The target is a PH domain-containing protein from Cytophagales.

Target sequence, possibly a single domain of the protein: MEKRWVDKIYTFLVDAEGQPVSKKFDLDKNVKVVHGIVMSSDKPNLLFYRGSQRIELSGEELYPEDFESKMFMSGLAVPPDQKYKSLGNGVVAGNGELKIQFKDTHNPNAAFSAYKVIIGLLCEMK

Starting antibody Fv, numbered sequentially along each chain: VH: EVQLQQPGPVLVKPGASVRMSCKASGYTFTDYPMNWVKQSHGKSLEWIGIIDTINGETKYNQKFKGKATLTVDTSSSTAYMELNSLTSEDSAVYYCTRSILINILYYSLDYWGQGTSVTVSS VL: DVVLTQTPLSLPVNIGDQASISCKSTKSLVSRTGYNGLDWYLQKPGQSPQLLIYLASNRYSGVPDRFSGSGSGTDFTLKISRVEAEDLGVYYCFQTYYIPTFGSGTKLEIK

Predicted structure:
């Protein structure tokens, strides 16, 4: 049986300048392994210049505090199947969760306005 | 209201260059990449390339590499395309159009300028 | 490059008729997660193209429900259940799965 792939999308709002945002999202119980991660925004310039976060997936710290969000943003005209940053052999989901500790930081290149952070996970389903 | 304002028709001679503008208003220019599209004789559409309005990085259709140069001026919310070494094959309507994120993986072209008609005539 | 071939090239109709337009791709446009990177655009006479359908089957905001898109992989169809005068123009399919390319175009016109 071929692997079944699903994009899992998680969002949160940053509606105040310098706002720390702590979010936990339960992984779908049918997710077997998470293979990739990508970030975007409805206001990409704000995420690119201002965003950083700690990312933990199913109890594993994937990226430490202050890891810049732009490192997960995809380039222009990249095929959809190539947009995810690889998590190597993948992270076994278990009954785990996606934890994000996001920080908006002042940047003179991007004046604050409220923005939505979007996180995509490439998931192999059971 | 989102608008992409392009100049009216231009007549140019073979061998010359032309630079056309696309002035954005009604939205934050740096939130959306800008695309350029060629339409020959009111029928076929060809994607020319895309420019990142944040940092000026570009990607071109191979057919237009060396022919078209895309730039942006973020302070004026304006995208530009320059076509060099013009021939009659370059006579067309040229559109600017912005990318909108449909989901994290896909873009569509939701707003288009009215187009600039370029006529290359000896 | 991905070539999108539309049929027919010209589609004469009466108001109220159903219309069906085909778009065939030389490469599969379905992602590993099941999404098809194909759009439909309408260019009315004297106007710029406008987005109608995205991801093969989703109507863009403000598009009437008489427009529907279907298909997957390499074969895609746009249907108009009851053609109205405002629907006249040239229809293009468009893919963004690879380097973006447009279809050959289908002119919808009154008999």
């Amino acid at each position: 049986m071929e692997k079944r792939w699903v994009d899992k999308i998680y969002t949160f709002l940053v509606d105040a300048e310098g706002q720390p945002v702590s979010k936990k999202f339960d992984l779908d119980k049918n997710v077997k392994v998470v293979h990739g991660i990508v970030m975007s925004s409805d206001k990409p310039n704000l995420l690119f210049y201002r965003g950083s976060q700690r990312i933990e997936l199913s109890g594993e710290e994937l990226y430490p505090e202050d890891f810049e969000s732009k490192m997960f943003m995809s380039g222009l005209a990249v095929p959809p199947d190539q947009k995810y940053k690889s998590l190597g052999n993948g992270v076994v989901a278990g009954n785990g969760e996606l934890k994000i500790q996001f920080k908006d930081t002042h940047n003179p290149n991007a004046a604050f306005s409220a923005y939505k952070v979007i996180i995509g996970l490439l998931c192999e389903m059971k | 209201e989102v608008q992409l304002q392009q100049p009216g028709p231009v007549l140019v001679k073979p061998g010359a260059s032309v630079r056309m503008s696309c002035k954005a208003s009604g939205y934050t220019f740096t939130d959306y990449p800008m695309n350029w599209v060629k339409q020959s004789h009111g029928k076929s559409l060809e994607w020319i390339g895309i420019i990142d309005t944040i940092n000026g990085e570009t990607k071109y259709n191979q057919k237009f590499k060396g022919k078209a140069t895309l730039t942006v001026d973020t302070s004026s919310s304006t995208a530009y395309m320059e076509l060099n070494s013009l021939t009659s094959e370059d006579s067309a309507v040229y559109y600017c159009t912005r990318s909108i994120l449909i989901n994290i993986l896909y873009y569509s072209l939701d707003y288009w300028g009215q187009g600039t008609s370029v006529t290359v005539s000896s | 490059d991905v070539v999108l071939t539309q049929t027919p090239l010209s589609l004469p109709v009466n108001i109220g008729d159903q219309a069906s337009i085909s778009c065939k791709s030389t490469k599969s446009l379905v992602s590993r997660t099941g999404y098809n990177g194909l759009d439909w655009y309408l260019q009315k006479p004297g106007q710029s193209p406008q987005l109608l359908i995205y991801l093969a089957s989703n109507r863009y905001s403000g598009v009437p429900d008489r427009f529907s898109g279907s298909g997957s992989g390499t074969d895609f169809t746009l249907k108009i259940s009851r053609v109205e005068a405002e629907d006249l123009g040239v229809y293009y399919c468009f893919q963004t799965y690879y380097i973006p390319t447009f279809g050959s175009g289908t002119k919808l016109e009154i008999k």

Every structure and outcome here comes from prediction, and none has been measured.

## Round 1: heavy-chain D31 and Y106, light-chain Y97

Heavy-chain D31L and Y106W, together with light-chain Y97F, leave predicted binding about the same. Heavy-chain L31 stays against target K43, but W106 loses the tyrosine's contact with target P80. Without a hydroxyl, light-chain F97 gives up a hydrogen bond to target D81, though it touches P79 and P80. The antibody also settles differently, so gains and losses may cancel. The starting design stays.

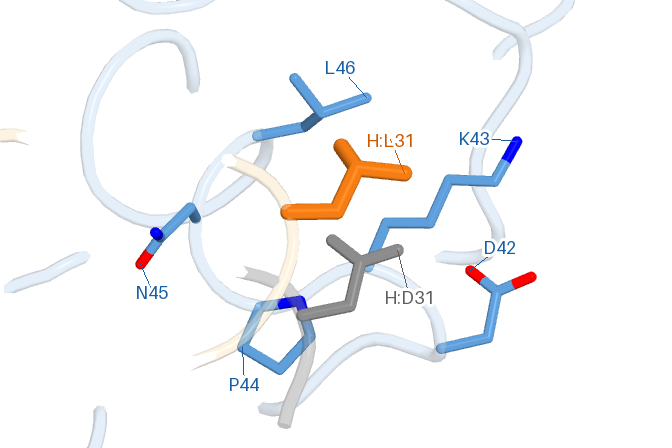
Heavy-chain D31L near target K43, P44 and L46, with the old side chain in gray, the new one in orange and target residues in blue. Only one of the repeated predictions is pictured each time, with dashes for its possible hydrogen bonds; the description keeps to bonds found in a majority of the models.

## Round 2: heavy-chain P33, light-chain T96

Heavy-chain P33I with light-chain T96M ranks lower and is dropped. Light-chain M96 reaches target L76, but heavy-chain I33 only grazes that leucine, where the proline rested against it. Heavy-chain D52 loses it too. The pair seems to rearrange the contacts around this hydrophobic residue without improving the fit.

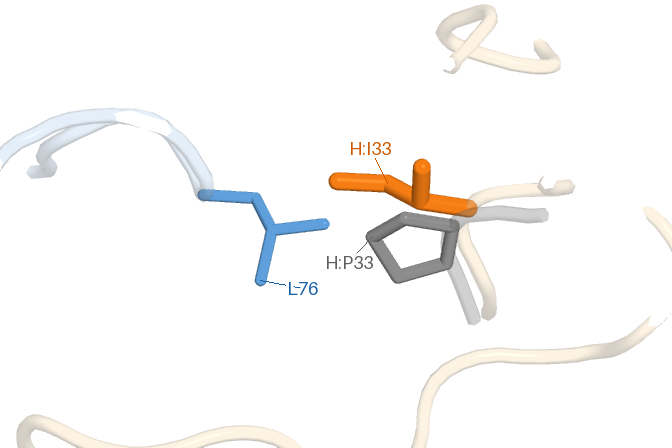
Heavy-chain P33I beside target L76.

## Round 3: light-chain S31 and T33

Light-chain S31A and T33S are predicted to be very harmful, and neither is kept. In the starting design, light-chain T33 lies along target W5, V6 and D7 and hydrogen-bonds to D7, while S31 just brushes target D81. The swaps remove a hydroxyl and a methyl group, and the antibody can no longer be placed reliably. Either loss could be responsible.

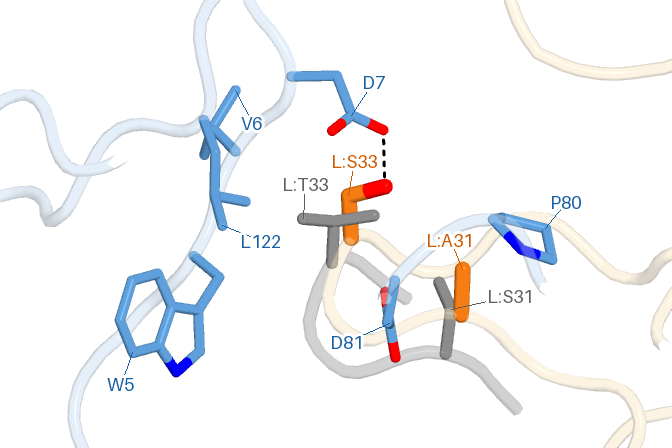
Light-chain S31A and T33S near target W5, V6, D7 and D81.

## Round 4: light-chain S31

For light-chain S31R alone, the predicted effect is strongly negative, so the serine stays. Arginine might seem a natural partner for nearby target D81, yet no trustworthy complex emerges. The serine's faint contact does little to explain this. It may instead help shape the CDR-L1 loop, which presents its neighbors R32 and T33 to the target.

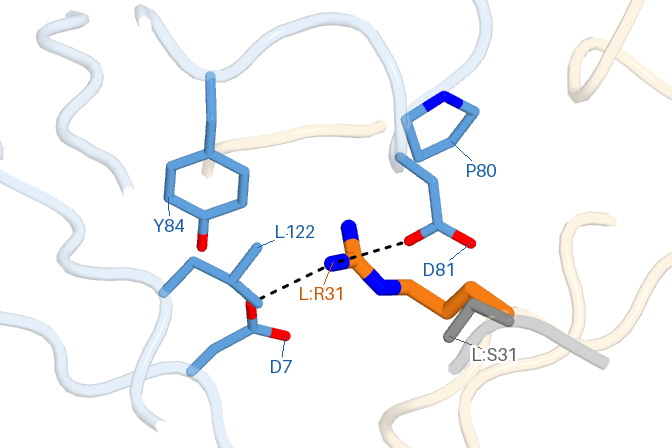
Light-chain S31R near target D7, P80 and D81.

## Round 5: light-chain R32

Predicted binding is weaker with light-chain R32W, which is set aside. The arginine lies against target W5 and L122 and holds target D81 through hydrogen bonds and a salt bridge. Tryptophan still meets W5 and hydrogen-bonds to D81, but loses L122 and the charge pairing. A long, positive side chain appears to suit this partly greasy, partly acidic patch better.

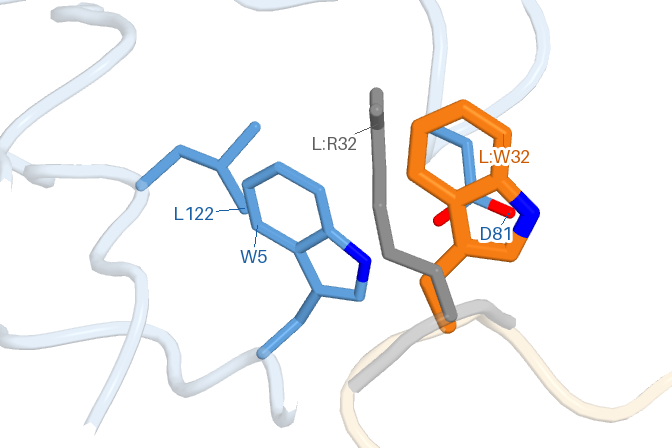
Light-chain R32W among target W5, D81 and L122.

## Round 6: heavy-chain L105

Heavy-chain L105Y is predicted to be helpful and gives a new best design so far. Like the leucine, this CDR-H3 tyrosine touches target K83 and Y84 and makes a backbone hydrogen bond to K83. The antibody shifts, and heavy-chain D52 gains a hydrogen bond to target Y49. A ring may fill the space better, although the residue's own contacts do not explain the gain.

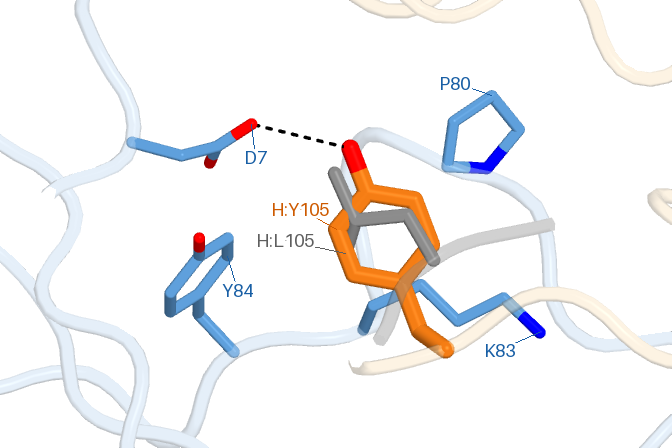
Heavy-chain L105Y near target D7, K83 and Y84.

## Round 7: heavy-chain D31 and Y106, light-chain P100

Combining heavy-chain D31N and Y106F with light-chain P100F ranks far lower than the best design so far, and all three are discarded. Heavy-chain N31 skims target K43 much as the aspartate does, but without its charge, and F106 picks up target P80. Light-chain F100 loses the proline's contact with target L76, and the bond from heavy-chain D52 to target Y49 disappears. No single swap can be blamed.

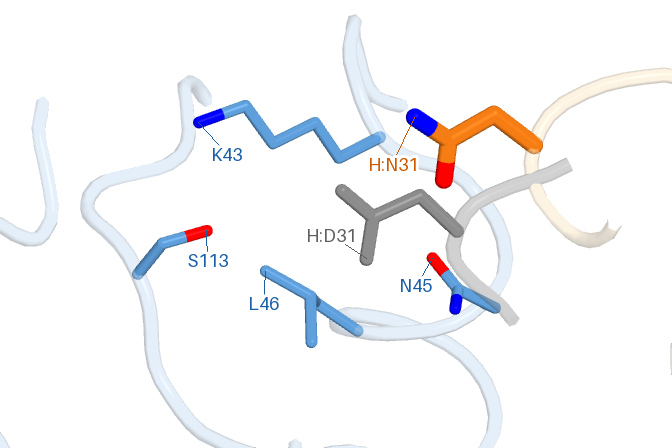
Heavy-chain D31N near target K43, N45 and L46.

## Round 8: heavy-chain I54 and L101

The predicted effect of heavy-chain I54F and L101M is positive, and both carry forward. In CDR-H2, F54 leaves target N109 and A110 and lies against P44, N45, F48 and Y49, a helical patch whose rings should suit an aromatic partner. Heavy-chain M101 has a lighter hold on target S40 than the leucine had. As the antibody moves, heavy-chain D31 forms a salt bridge with target K43. The new ring is a plausible contributor, but the swaps share the credit.

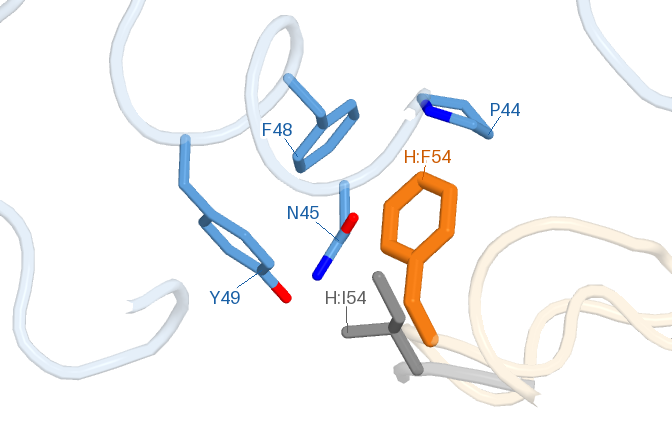
Heavy-chain I54F beside target P44, N45, F48 and Y49, with the old binder superimposed on the new pose.

## Round 9: heavy-chain N55 and Y105, light-chain P100

With heavy-chain N55L and Y105F plus light-chain P100F, predicted binding is stronger, making this the best design so far. Heavy-chain L55 turns a glancing polar contact into hydrophobic packing against target F48. Light-chain F100 reaches target A77, where the proline had no steady partner.

By this stage, heavy-chain Y105 hydrogen-bonds to target D7 and Y84. Phenylalanine gives up those bonds but still covers target D7, I9, V38, K83 and Y84, suggesting that the ring matters more than the hydroxyl. Light-chain P100F also appeared in round 7, so its value may depend on its surroundings, or the other swaps may supply the gain.

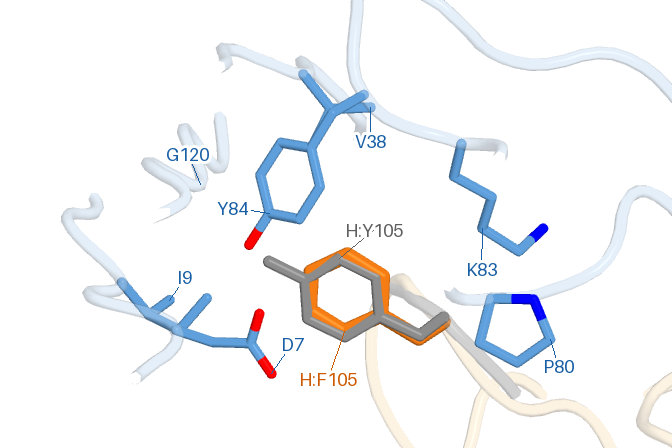
Heavy-chain Y105F among target D7, I9, V38, K83 and Y84.

## Round 10: heavy-chain L55 and E57, light-chain Y35

Heavy-chain L55F and E57F with light-chain Y35F rank much lower and go no further. Heavy-chain F55 spreads from target F48 onto N45 and Y49, but F57 finds no lasting partner, and light-chain F35 remains at the fringe of target D7. Heavy-chain F54 loses target P44, and the salt bridge to target K43 breaks. Neighboring rings may crowd each other in CDR-H2.

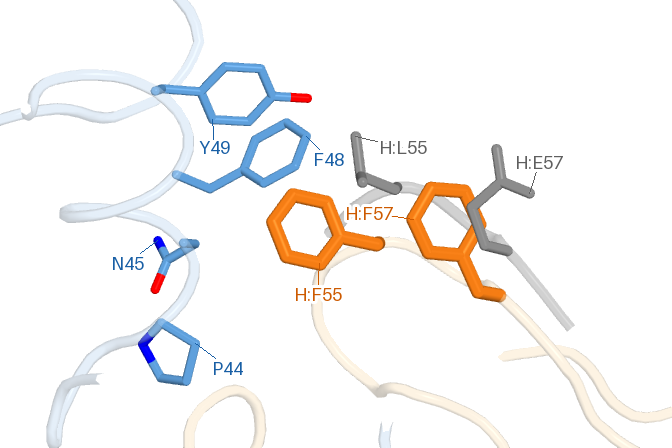
Heavy-chain L55F and E57F near target N45, F48 and Y49.

## Round 11: heavy-chain I104 and Y106, light-chain Y97

Predicted binding is much weaker after heavy-chain I104L and Y106M with light-chain Y97P, so none is retained. Heavy-chain L104 keeps target I9 and I118 while trading S40 for V38. Both replaced tyrosines rested against target P80, and neither successor holds on to the target. Aromatic rings pair well with proline, so removing both is a likely cost, although the whole antibody also repositions.

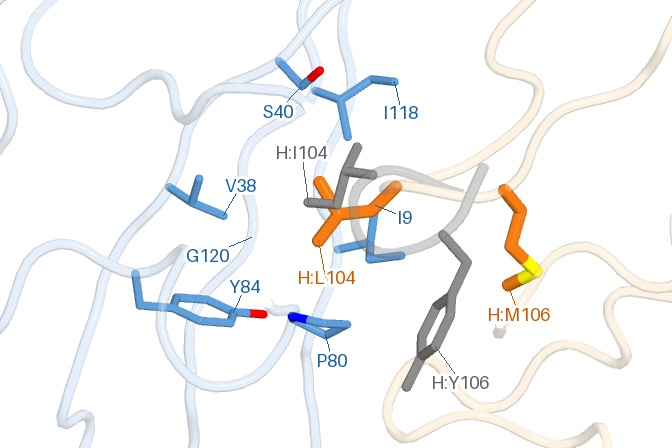
Heavy-chain I104L and Y106M near target I9, V38, P80 and I118.

## Round 12: heavy-chain I104

On its own, heavy-chain I104F is predicted to be harmful, and the isoleucine remains. Phenylalanine keeps target I9, S40 and I118 and adds V38, M39 and G120. Wider contact therefore does not guarantee a better design. These target strands may fit a compact, branched side chain more comfortably than a rigid ring.

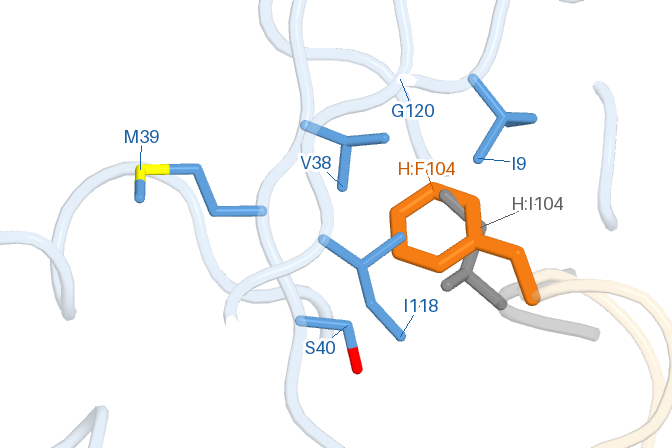
Heavy-chain I104F against target I9, V38, S40, I118 and G120.

## Round 13: heavy-chain D31, light-chain S31 and Y97

Heavy-chain D31I, joined by light-chain S31E and Y97L, has a large negative predicted effect and is not adopted. Heavy-chain I31 touches target K43 but cannot form the salt bridge, while light-chain L97 preserves contact with target P80. Light-chain E31 puts a negative charge near target D7, and light-chain R32 loses its salt bridge to target D81. Repulsion and lost charge pairs probably both contribute.

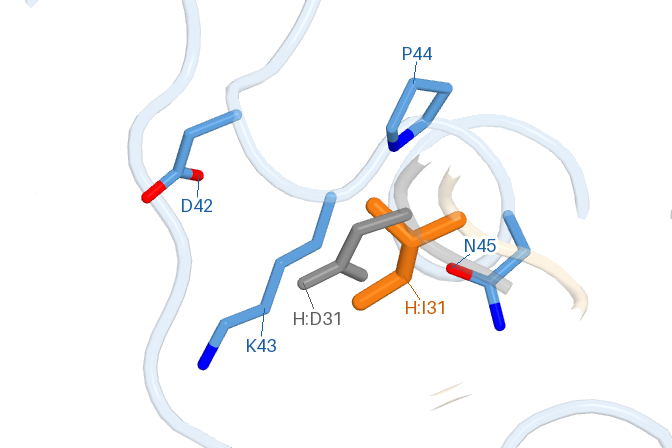
Heavy-chain D31I beside target K43 and P44.

## Round 14: heavy-chain F54, I104 and F105

Heavy-chain F54I, I104F and F105L together rank far below the best design so far, which stands. Heavy-chain I54 trades target F48 for Y49, and L105 loses target D7 and I9 despite regaining a backbone hydrogen bond to K83. The salt bridge to target K43 also goes. Since I104F was unfavorable alone, the result fits a preference for rings at heavy-chain 54 and 105 without proving it.

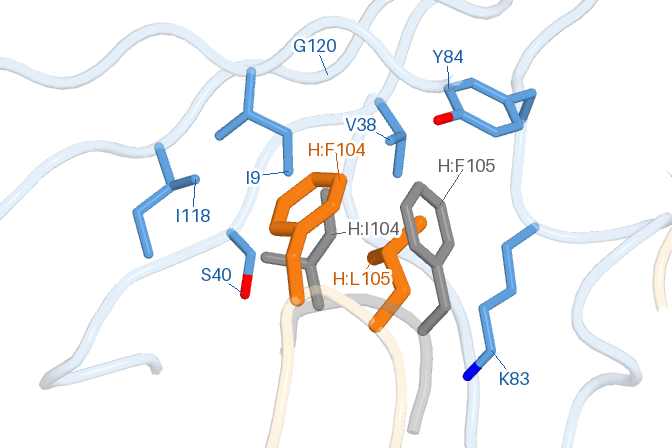
Heavy-chain I104F and F105L near target I9, V38, K83, Y84 and I118.

## Round 15: heavy-chain K59

The single swap heavy-chain K59L ranks lower and is left behind. Lysine donates a hydrogen bond to the backbone of target A77, whereas leucine can only lean against that residue. Heavy-chain D31 also loses its salt bridge to target K43, and heavy-chain P33 slips off target L76. The lysine's bond may help hold the heavy chain in position.

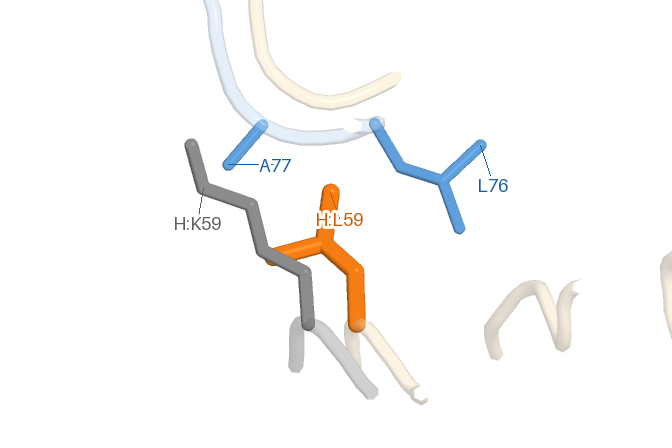
Heavy-chain K59L beside target L76 and A77.

## Round 16: heavy-chain E57, light-chain T33 and F100

Heavy-chain E57M with light-chain T33Y and F100Y is predicted to be very harmful, and the best design so far is unchanged. The modelled complex is too uncertain for new contacts to be read. Before the swaps, heavy-chain E57 grazes target L76, light-chain F100 touches target A77, and light-chain T33 hydrogen-bonds to target D7. Tyrosine may be too bulky for the threonine's place, but that swap is not isolated.

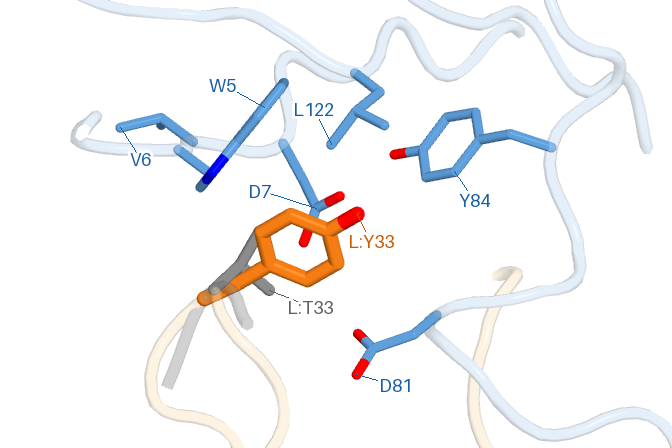
Light-chain T33Y near target W5, V6 and D7.

## The resulting design

The best design overall comes from round 9. It carries heavy-chain I54F, N55L, L101M and L105F plus light-chain P100F, ranks far above the start, and has a confidently predicted interface.

Final sequence: VH: EVQLQQPGPVLVKPGASVRMSCKASGYTFTDYPMNWVKQSHGKSLEWIGIIDTFLGETKYNQKFKGKATLTVDTSSSTAYMELNSLTSEDSAVYYCTRSIMINIFYYSLDYWGQGTSVTVSS VL: DVVLTQTPLSLPVNIGDQASISCKSTKSLVSRTGYNGLDWYLQKPGQSPQLLIYLASNRYSGVPDRFSGSGSGTDFTLKISRVEAEDLGVYYCFQTYYIFTFGSGTKLEIK

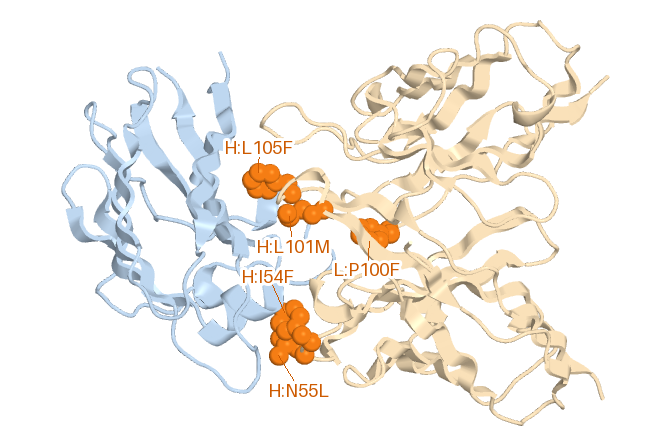
The whole final complex, with the target in pale blue, the binder in pale orange and the side chains that differ from the start as orange spheres.

## What this target wants

The predictions favor hydrophobic side chains of the right shape. Heavy-chain 104 suits isoleucine against target I9, S40 and I118, while 105 suits an aromatic ring between target I9, V38, K83 and Y84. With evidence from combined swaps, they also favor phenylalanine and leucine at heavy-chain 54 and 55 against target F48. The best design keeps heavy-chain P33, I50 and D52 around target L76, light-chain F100 against target A77, and the tyrosines at heavy-chain 106 and light-chain 97 around target P80.

Polar anchors complete the predicted interface. Light-chain R32 pairs with target D81, and heavy-chain K59 bonds to the backbone of target A77. Less directly tested are the bond from light-chain T33 to target D7 and the salt bridge from heavy-chain D31 to target K43.

The predictions argue against trading these anchors for greasy side chains, disturbing light-chain S31 or T33, placing negative charge near target D7, and adding rings at heavy-chain 104 or at 55 and 57 together simply to cover more surface.